The starting design was a 126-residue nanobody modelled against a winged helix-turn-helix transcriptional regulator from Bacteroidota.

Target sequence: MNPPLFDLTYCPIVPALEVIGGKWKPLVVYHIYLGAQRFGSLLRCIPTISKTMLTQQLRELERDGLLHREVFAEVPSRVEYTLTQTGLSLLPVLKAIGAWGRQLKEQQAVPELVA

Starting nanobody: QVQLVESGGGLVQAGGSLRLSCAASGRTSEVVLMGWFRQAQGKEREFVATIETLFEIKYYTNSVKGRFTISRDDATNTVYLQMNSLKPEDTAIYYCAAARSFDYDGVPPPSGYDYWGQGTQVTVSS

In silico complex, binder last:
């Protein structure tokens, strides 16, 4: 008997979702990529997130190695968030998720929103 | 570090169509936003349309909505502006612009764009 090639008790999607699961972490990574590197900028870019939730999301993303938090020694101190190499490696994944999400929106026959 | 080259401008009758192209070369991986501005004679440069490079989210000024479509080819780093139902009021020099950062509430002003093309003339005759 050949051993199975797949370990049915392990799915590689599980560790990915443990890191980026929920609606907020992908949005936070995306806006940091675009240049929103400060807490206040992220709140403006994601107006539906609360301060408490954004704080939690940033801490978890830093803990999981997706972003780097830098404190600049000035008065008052300045804090900036940047993507790590691991955080940057997420961008192609987000692009694929976005492409699939666009296909779902088109199937719903909802007109494309224009800013 | 990024060069932008526009093409596709010209003379067209009112109601006609033109397609502008803007090819980006150089350190294009840093670019998060590309778009089009225009400047009519005697007027300030004004926003027309922009597209962000990851999800291709598009923004348009109100006067071109439904007539102009911005699109992007990721493989060639080229942005297009399909201009339909052209009006004499659309007559202007059209500039391609690109930004490395999108940290603005809404569409960045011209000062928020790091790179600019030389411009291409669009003339719409009545």

All structures and binding changes described here were computed, not measured. Numbering runs sequentially along each chain rather than by an antibody scheme, and substitutions always refer to the binder.

The nanobody sat with CDR2 against a helical surface. Its Phe55 lay on target Tyr30, Leu94, Lys95 and Gly98 and made a backbone hydrogen bond to target Arg102. Beside it, binder Leu54 met target Tyr30, Tyr33 and Leu91, and binder Glu52 rested on the same Tyr30. From CDR1, Val32 contacted target Tyr33 and Leu34.

In CDR3, Phe102 leaned on target Leu34, their backbones joined by a hydrogen bond, while Asp103 touched target Ala36 and formed a salt bridge with target Arg44. Two framework residues lay near target Lys95: Asp74 in a salt bridge, and the like-charged Arg72. Each new design was built on, and compared with, the best one so far, called the reference.

## Design 1: p.Leu54Met and p.Asp103Gly

Upon p.Leu54Met and p.Asp103Gly, the complex was predicted to form less readily. Methionine replaced a branched side chain against target Tyr30, Tyr33 and Leu91, and glycine removed the charge paired with target Arg44. Either could have mattered, but the design could not be placed reliably, leaving its new contacts unknown.

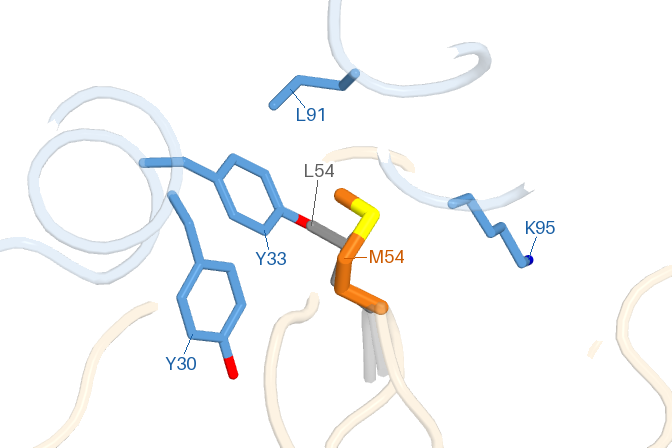
The p.Leu54Met site, with the old side chain in gray, the new one in orange, and target Tyr30, Tyr33, Leu91 and Lys95 in blue. Dashes in these pictures mark polar contacts in a single prediction; the text follows the consensus of the predictions, so the two can differ.

## Design 2: p.Val32Ile

Introduced into CDR1, p.Val32Ile compromised the predicted affinity. Valine had fitted against target Tyr33 and Leu34, whereas isoleucine yielded no dependable binding geometry. Since isoleucine is also nonpolar and only one carbon larger, space here may have been tight.

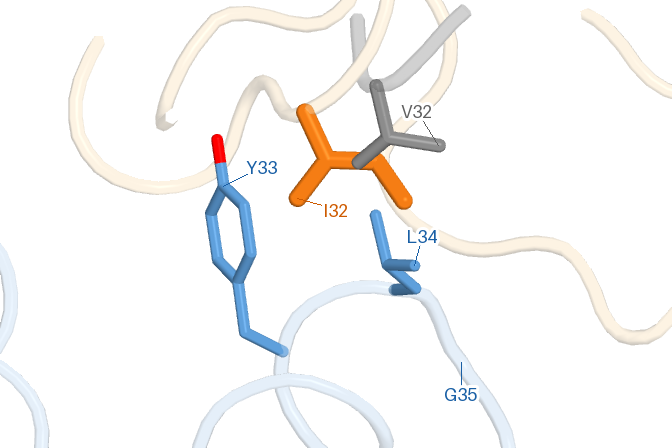
The p.Val32Ile site beside target Tyr33, Leu34 and Gly35.

## Design 3: p.Val32Phe and p.Thr53Arg

For the design carrying p.Val32Phe and p.Thr53Arg, computed affinity was lower than the reference's. A ring replaced the small valine next to target Tyr33 and Leu34, and a long cation replaced a CDR2 threonine that had only grazed that tyrosine. Crowding was plausible, but the model settled on no clear arrangement, and the two effects could not be separated.

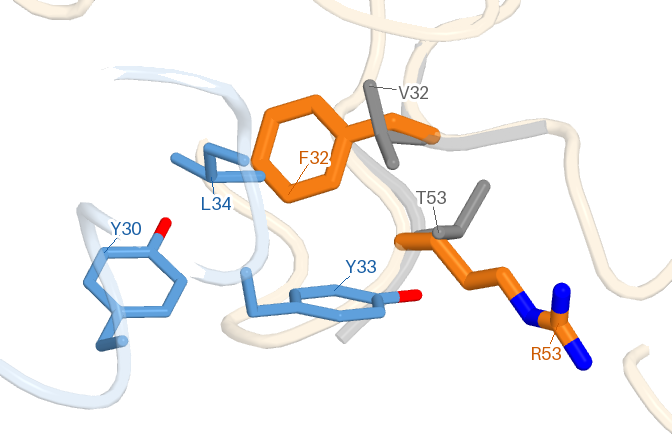
The p.Val32Phe and p.Thr53Arg design laid onto the reference pose, with target Tyr30, Tyr33 and Leu34.

## Design 4: p.Val31Tyr and p.Phe55Tyr

With p.Val31Tyr and p.Phe55Tyr, the complex was expected to form less readily. Val31 in CDR1 had merely brushed target Tyr33, whereas binder Phe55 had nestled among target Tyr30, Leu94, Lys95 and Gly98. Burying an added hydroxyl there might have been costly, although the new pose was uncertain and the bulk at position 31 could also have hurt.

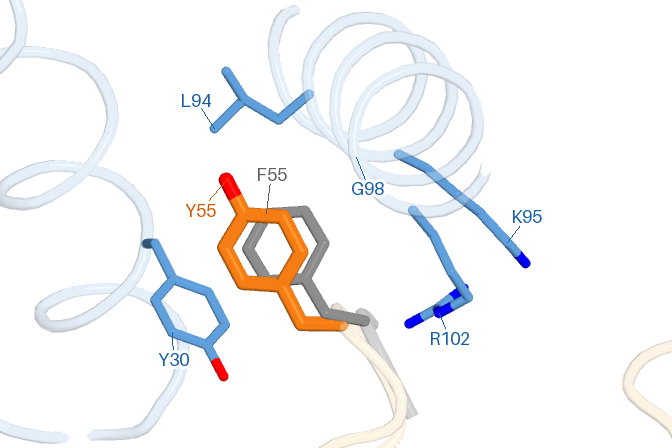
The p.Phe55Tyr site overlaid on the reference pose, with target Tyr30, Leu94, Lys95, Gly98 and Arg102.

## Design 5: p.Thr53Val

Placed in CDR2, p.Thr53Val improved the predicted affinity. Both residues only skimmed target Tyr33, so the contacts did not explain the gain. Valine keeps threonine's branched shape but exchanges a hydroxyl for a methyl, which perhaps suited the loop or its aromatic neighbour. This design became the reference.

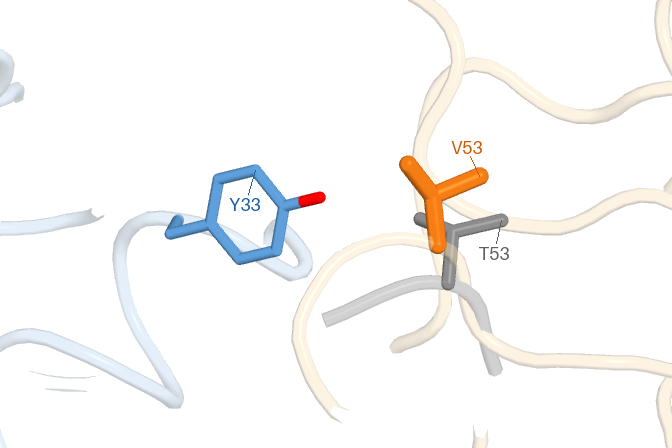
The p.Thr53Val site next to target Tyr33.

## Design 6: p.Glu52Tyr

The p.Glu52Tyr design had a far lower computed affinity than the new reference. Glutamate had lain against target Tyr30, and with tyrosine no convincing pose emerged. Two aromatic rings can pack well together, but this site may have needed glutamate's slimmer chain or its carboxylate.

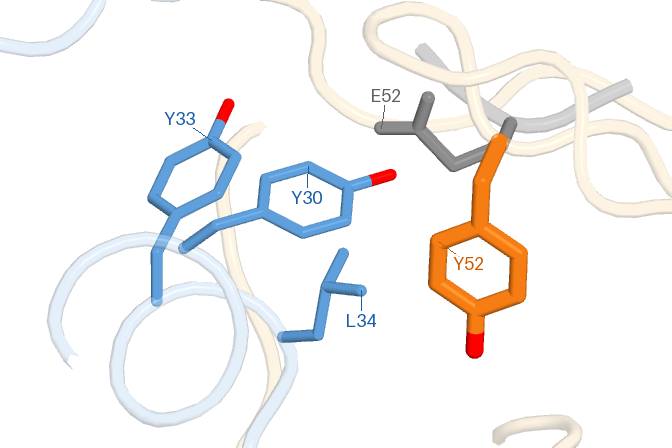
The p.Glu52Tyr site with target Tyr30, Tyr33 and Leu34.

## Design 7: p.Leu54Tyr and p.Glu56Lys

After p.Leu54Tyr and p.Glu56Lys in CDR2, the complex was predicted to form far less readily. Leucine had occupied the patch of target Tyr30, Tyr33 and Leu91, while the glutamate had no lasting target partner. An oversized ring was therefore the simpler explanation, but the binder's position was unresolved and the charge reversal was not tested alone.

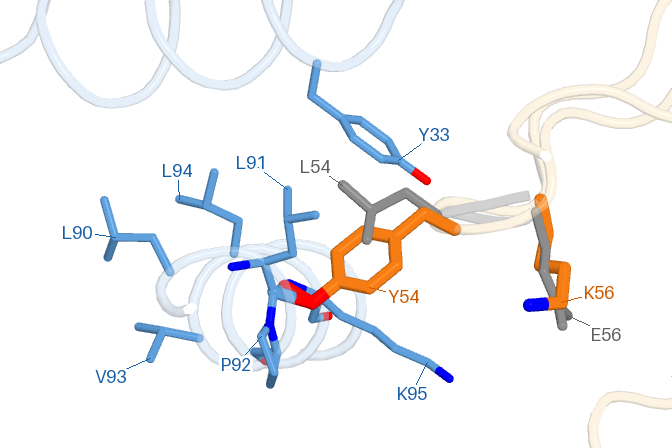
The p.Leu54Tyr and p.Glu56Lys sites with target Tyr33 and the stretch from Leu90 to Lys95.

## Design 8: p.Ile57Tyr and p.Phe102Leu

Introduced together, p.Ile57Tyr and p.Phe102Leu severely compromised the modelled affinity. Ile57 in CDR2 had lightly touched target Tyr30, and Phe102 in CDR3 had held target Leu34 through both backbone and side chain. Without a trustworthy new pose, this result alone could not distinguish gaining one ring from losing the other.

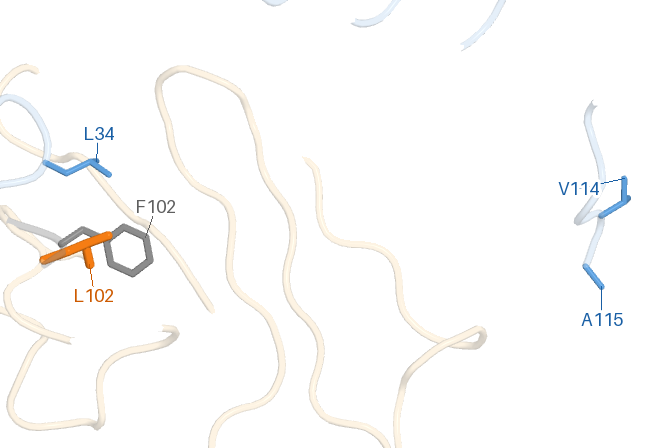
The p.Phe102Leu site with target Leu34, Val114 and Ala115.

## Design 9: p.Phe55Val

For p.Phe55Val, predicted affinity was far lower than the reference's. The phenyl ring had spanned target Tyr30, Leu94, Lys95 and Gly98, and the valine design found no definite seat. Valine was probably too short to cover that surface, despite being hydrophobic.

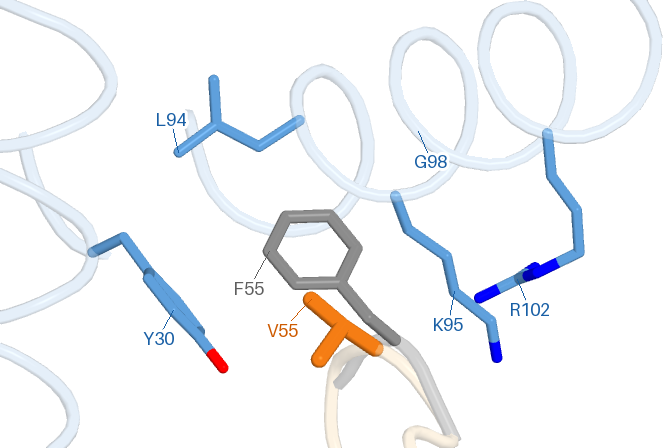
The p.Phe55Val design laid onto the reference pose, with target Tyr30, Leu94, Lys95, Gly98 and Arg102.

## Design 10: p.Glu52Tyr and p.Phe55Gly

Upon p.Glu52Tyr and p.Phe55Gly, the complex was expected to form far less readily. Both original residues had contacted target Tyr30, and their replacements could not be positioned with confidence. The outcome agreed with Designs 6 and 9, since the tyrosine had been damaging alone and glycine removed even more side chain than valine.

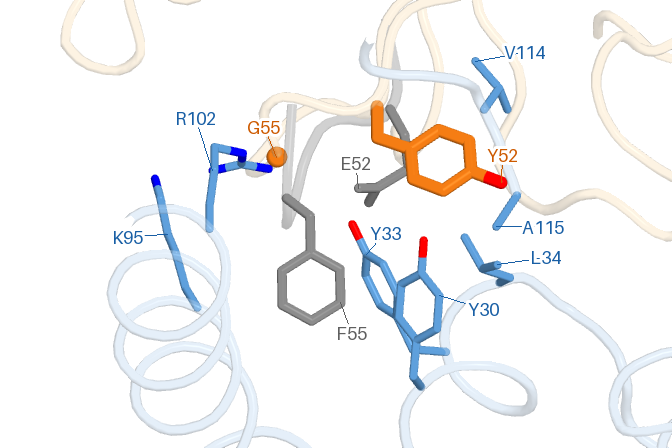
The p.Glu52Tyr and p.Phe55Gly design overlaid on the reference pose, with target residues including Tyr30, Tyr33, Leu34, Lys95 and Arg102.

## Design 11: p.Phe102Leu, p.Pro108Gly and p.Pro109Leu

Brought into CDR3, p.Phe102Leu, p.Pro108Gly and p.Pro109Leu improved the predicted affinity. Binder Leu102 preserved both the packing and the backbone hydrogen bond with target Leu34. Positions 108 and 109 had no persistent target contact before or after, but binder Tyr104 now reached target His31.

Removing two rigid prolines may have let the loop resettle, though no single substitution could be credited. Leucine's acceptance here also suggested that p.Ile57Tyr had been the likelier problem in Design 8. All three substitutions joined Val53 in the reference.

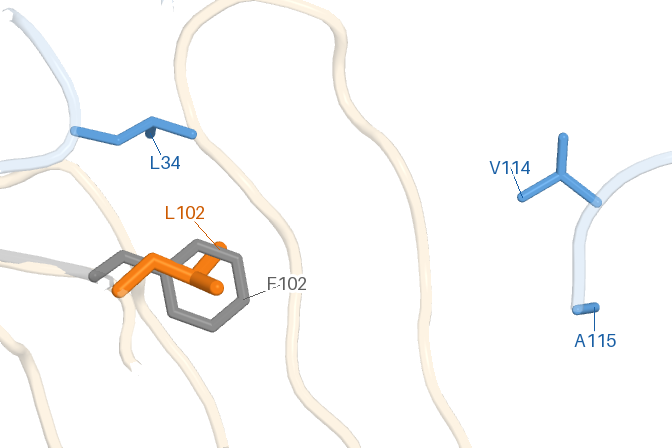
The p.Phe102Leu site in this design, shown with target Leu34, Val114 and Ala115.

## Design 12: p.Tyr59His and p.Tyr104Arg

The design with p.Tyr59His and p.Tyr104Arg had a higher computed affinity than the reference. Position 59 in CDR2 made no stable target contact with either residue. In CDR3, Tyr104 had rested on target His31 and Cys45, whereas arginine only grazed target Arg44. Less packing and a nearby like charge offered no explanation for the gain. Both substitutions were carried forward.

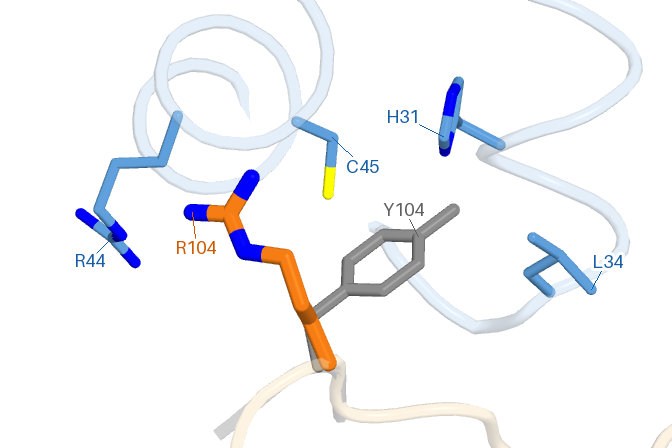
The p.Tyr104Arg site with target His31, Leu34, Arg44 and Cys45.

## Design 13: p.Val53Trp and p.Phe55Leu

With p.Val53Trp and p.Phe55Leu, the complex was predicted to form less readily. Tryptophan, like valine, made only marginal contact with target Tyr33. Binder Leu55 still met target Tyr30 and kept the backbone hydrogen bond to target Arg102, but it lost the packing on target Leu94, Lys95 and Gly98. That shortened reach was a plausible cause, although the tryptophan could have contributed.

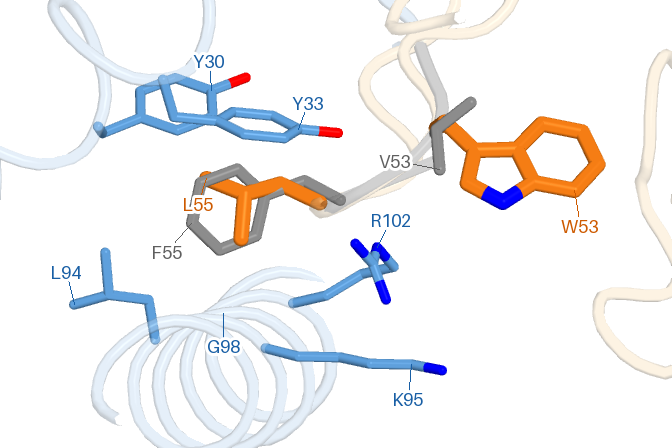
The p.Val53Trp and p.Phe55Leu sites with target Tyr30, Tyr33, Leu94, Lys95, Gly98 and Arg102.

## Design 14: p.Ser101Asp

Introduced into CDR3, p.Ser101Asp greatly compromised the modelled affinity. Serine and aspartate both just brushed target Leu34 and Gly35, so no lost contact accounted for the drop. One possibility was that a charge beside nonpolar surface and backbone carbonyls shed water without gaining a partner.

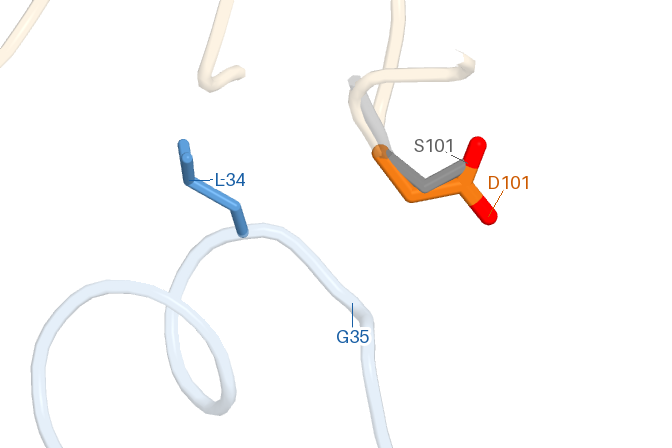
The p.Ser101Asp site beside target Leu34 and Gly35.

## Design 15: p.Val32Leu and p.Leu102Ile

For p.Val32Leu with p.Leu102Ile, expected affinity was far lower than the reference's. Both positions had pressed on target Leu34, and no reliable arrangement was found afterwards. Leucine again enlarged position 32, while isoleucine moved a branch closer to the hydrogen-bonded backbone at 102. Either might have disturbed the fit.

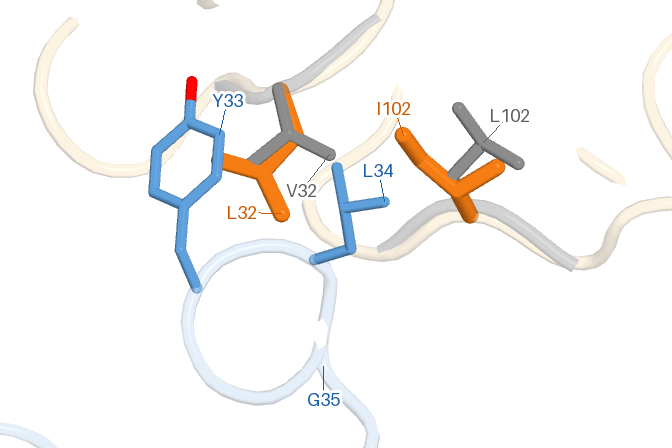
The p.Val32Leu and p.Leu102Ile design laid onto the reference pose, with target Tyr33, Leu34 and Gly35.

## Design 16: p.Leu54Ser

Upon p.Leu54Ser, the complex was predicted to form far less readily. Leucine had covered target Tyr30, Tyr33 and Leu91, whereas the serine design had no well-defined pose. A small polar residue probably left that hydrophobic patch unfilled, and here no second substitution clouded the result.

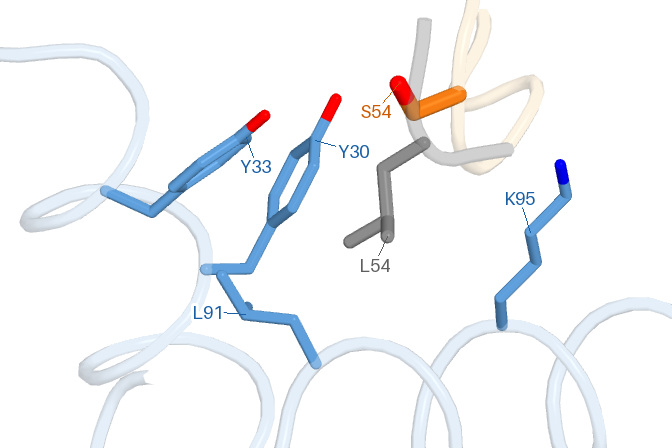
The p.Leu54Ser site with target Tyr30, Tyr33, Leu91 and Lys95.

## The resulting nanobody

Design 12 was the best overall and was predicted to bind far better than the start. It carried p.Thr53Val, p.Tyr59His, p.Phe102Leu, p.Tyr104Arg, p.Pro108Gly and p.Pro109Leu.

Final sequence: QVQLVESGGGLVQAGGSLRLSCAASGRTSEVVLMGWFRQAQGKEREFVATIEVLFEIKHYTNSVKGRFTISRDDATNTVYLQMNSLKPEDTAIYYCAAARSLDRDGVGLPSGYDYWGQGTQVTVSS

Its interface, modelled with moderate confidence, retained the original contacts of binder Val32, Leu54, Phe55 and Asp74. Binder Glu52 now also hydrogen-bonded to target Tyr30 and touched target Leu34, while the salt bridge from binder Asp103 was no longer among the main contacts.

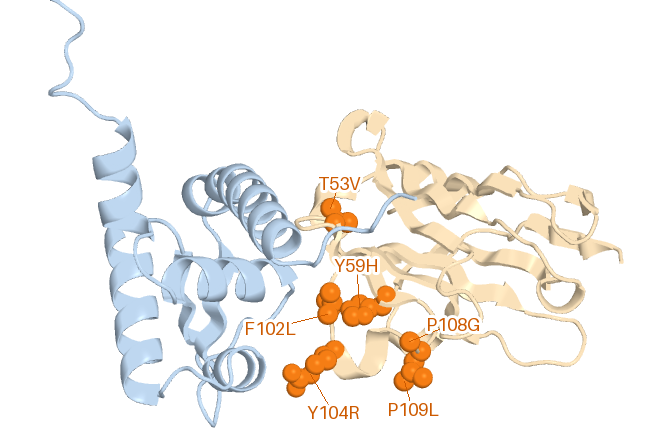
The whole final complex, with the target in pale blue, the binder in pale orange and the side chains that differ from the start as orange spheres.

## What this target wants from a binder

The predictions favored a close, largely hydrophobic fit around target Tyr30, Tyr33 and Leu34 and the helical stretch from Leu91 to Gly98. On the binder, that meant a small valine at 32, leucine at 54 and a full phenyl ring at 55. Position 102 accepted phenylalanine or leucine, each with a backbone hydrogen bond to target Leu34. Polar support came from binder Glu52 at target Tyr30 and from binder Asp74, which was never varied, at target Lys95.

The predicted gains came mostly from around this core: valine at 53, the reworked CDR3 without its prolines at 108 and 109, and histidine at 59 together with arginine at 104. The predictions disfavored larger residues at 32, tyrosine at 52, serine at 54, smaller side chains at 55 and aspartate at 101.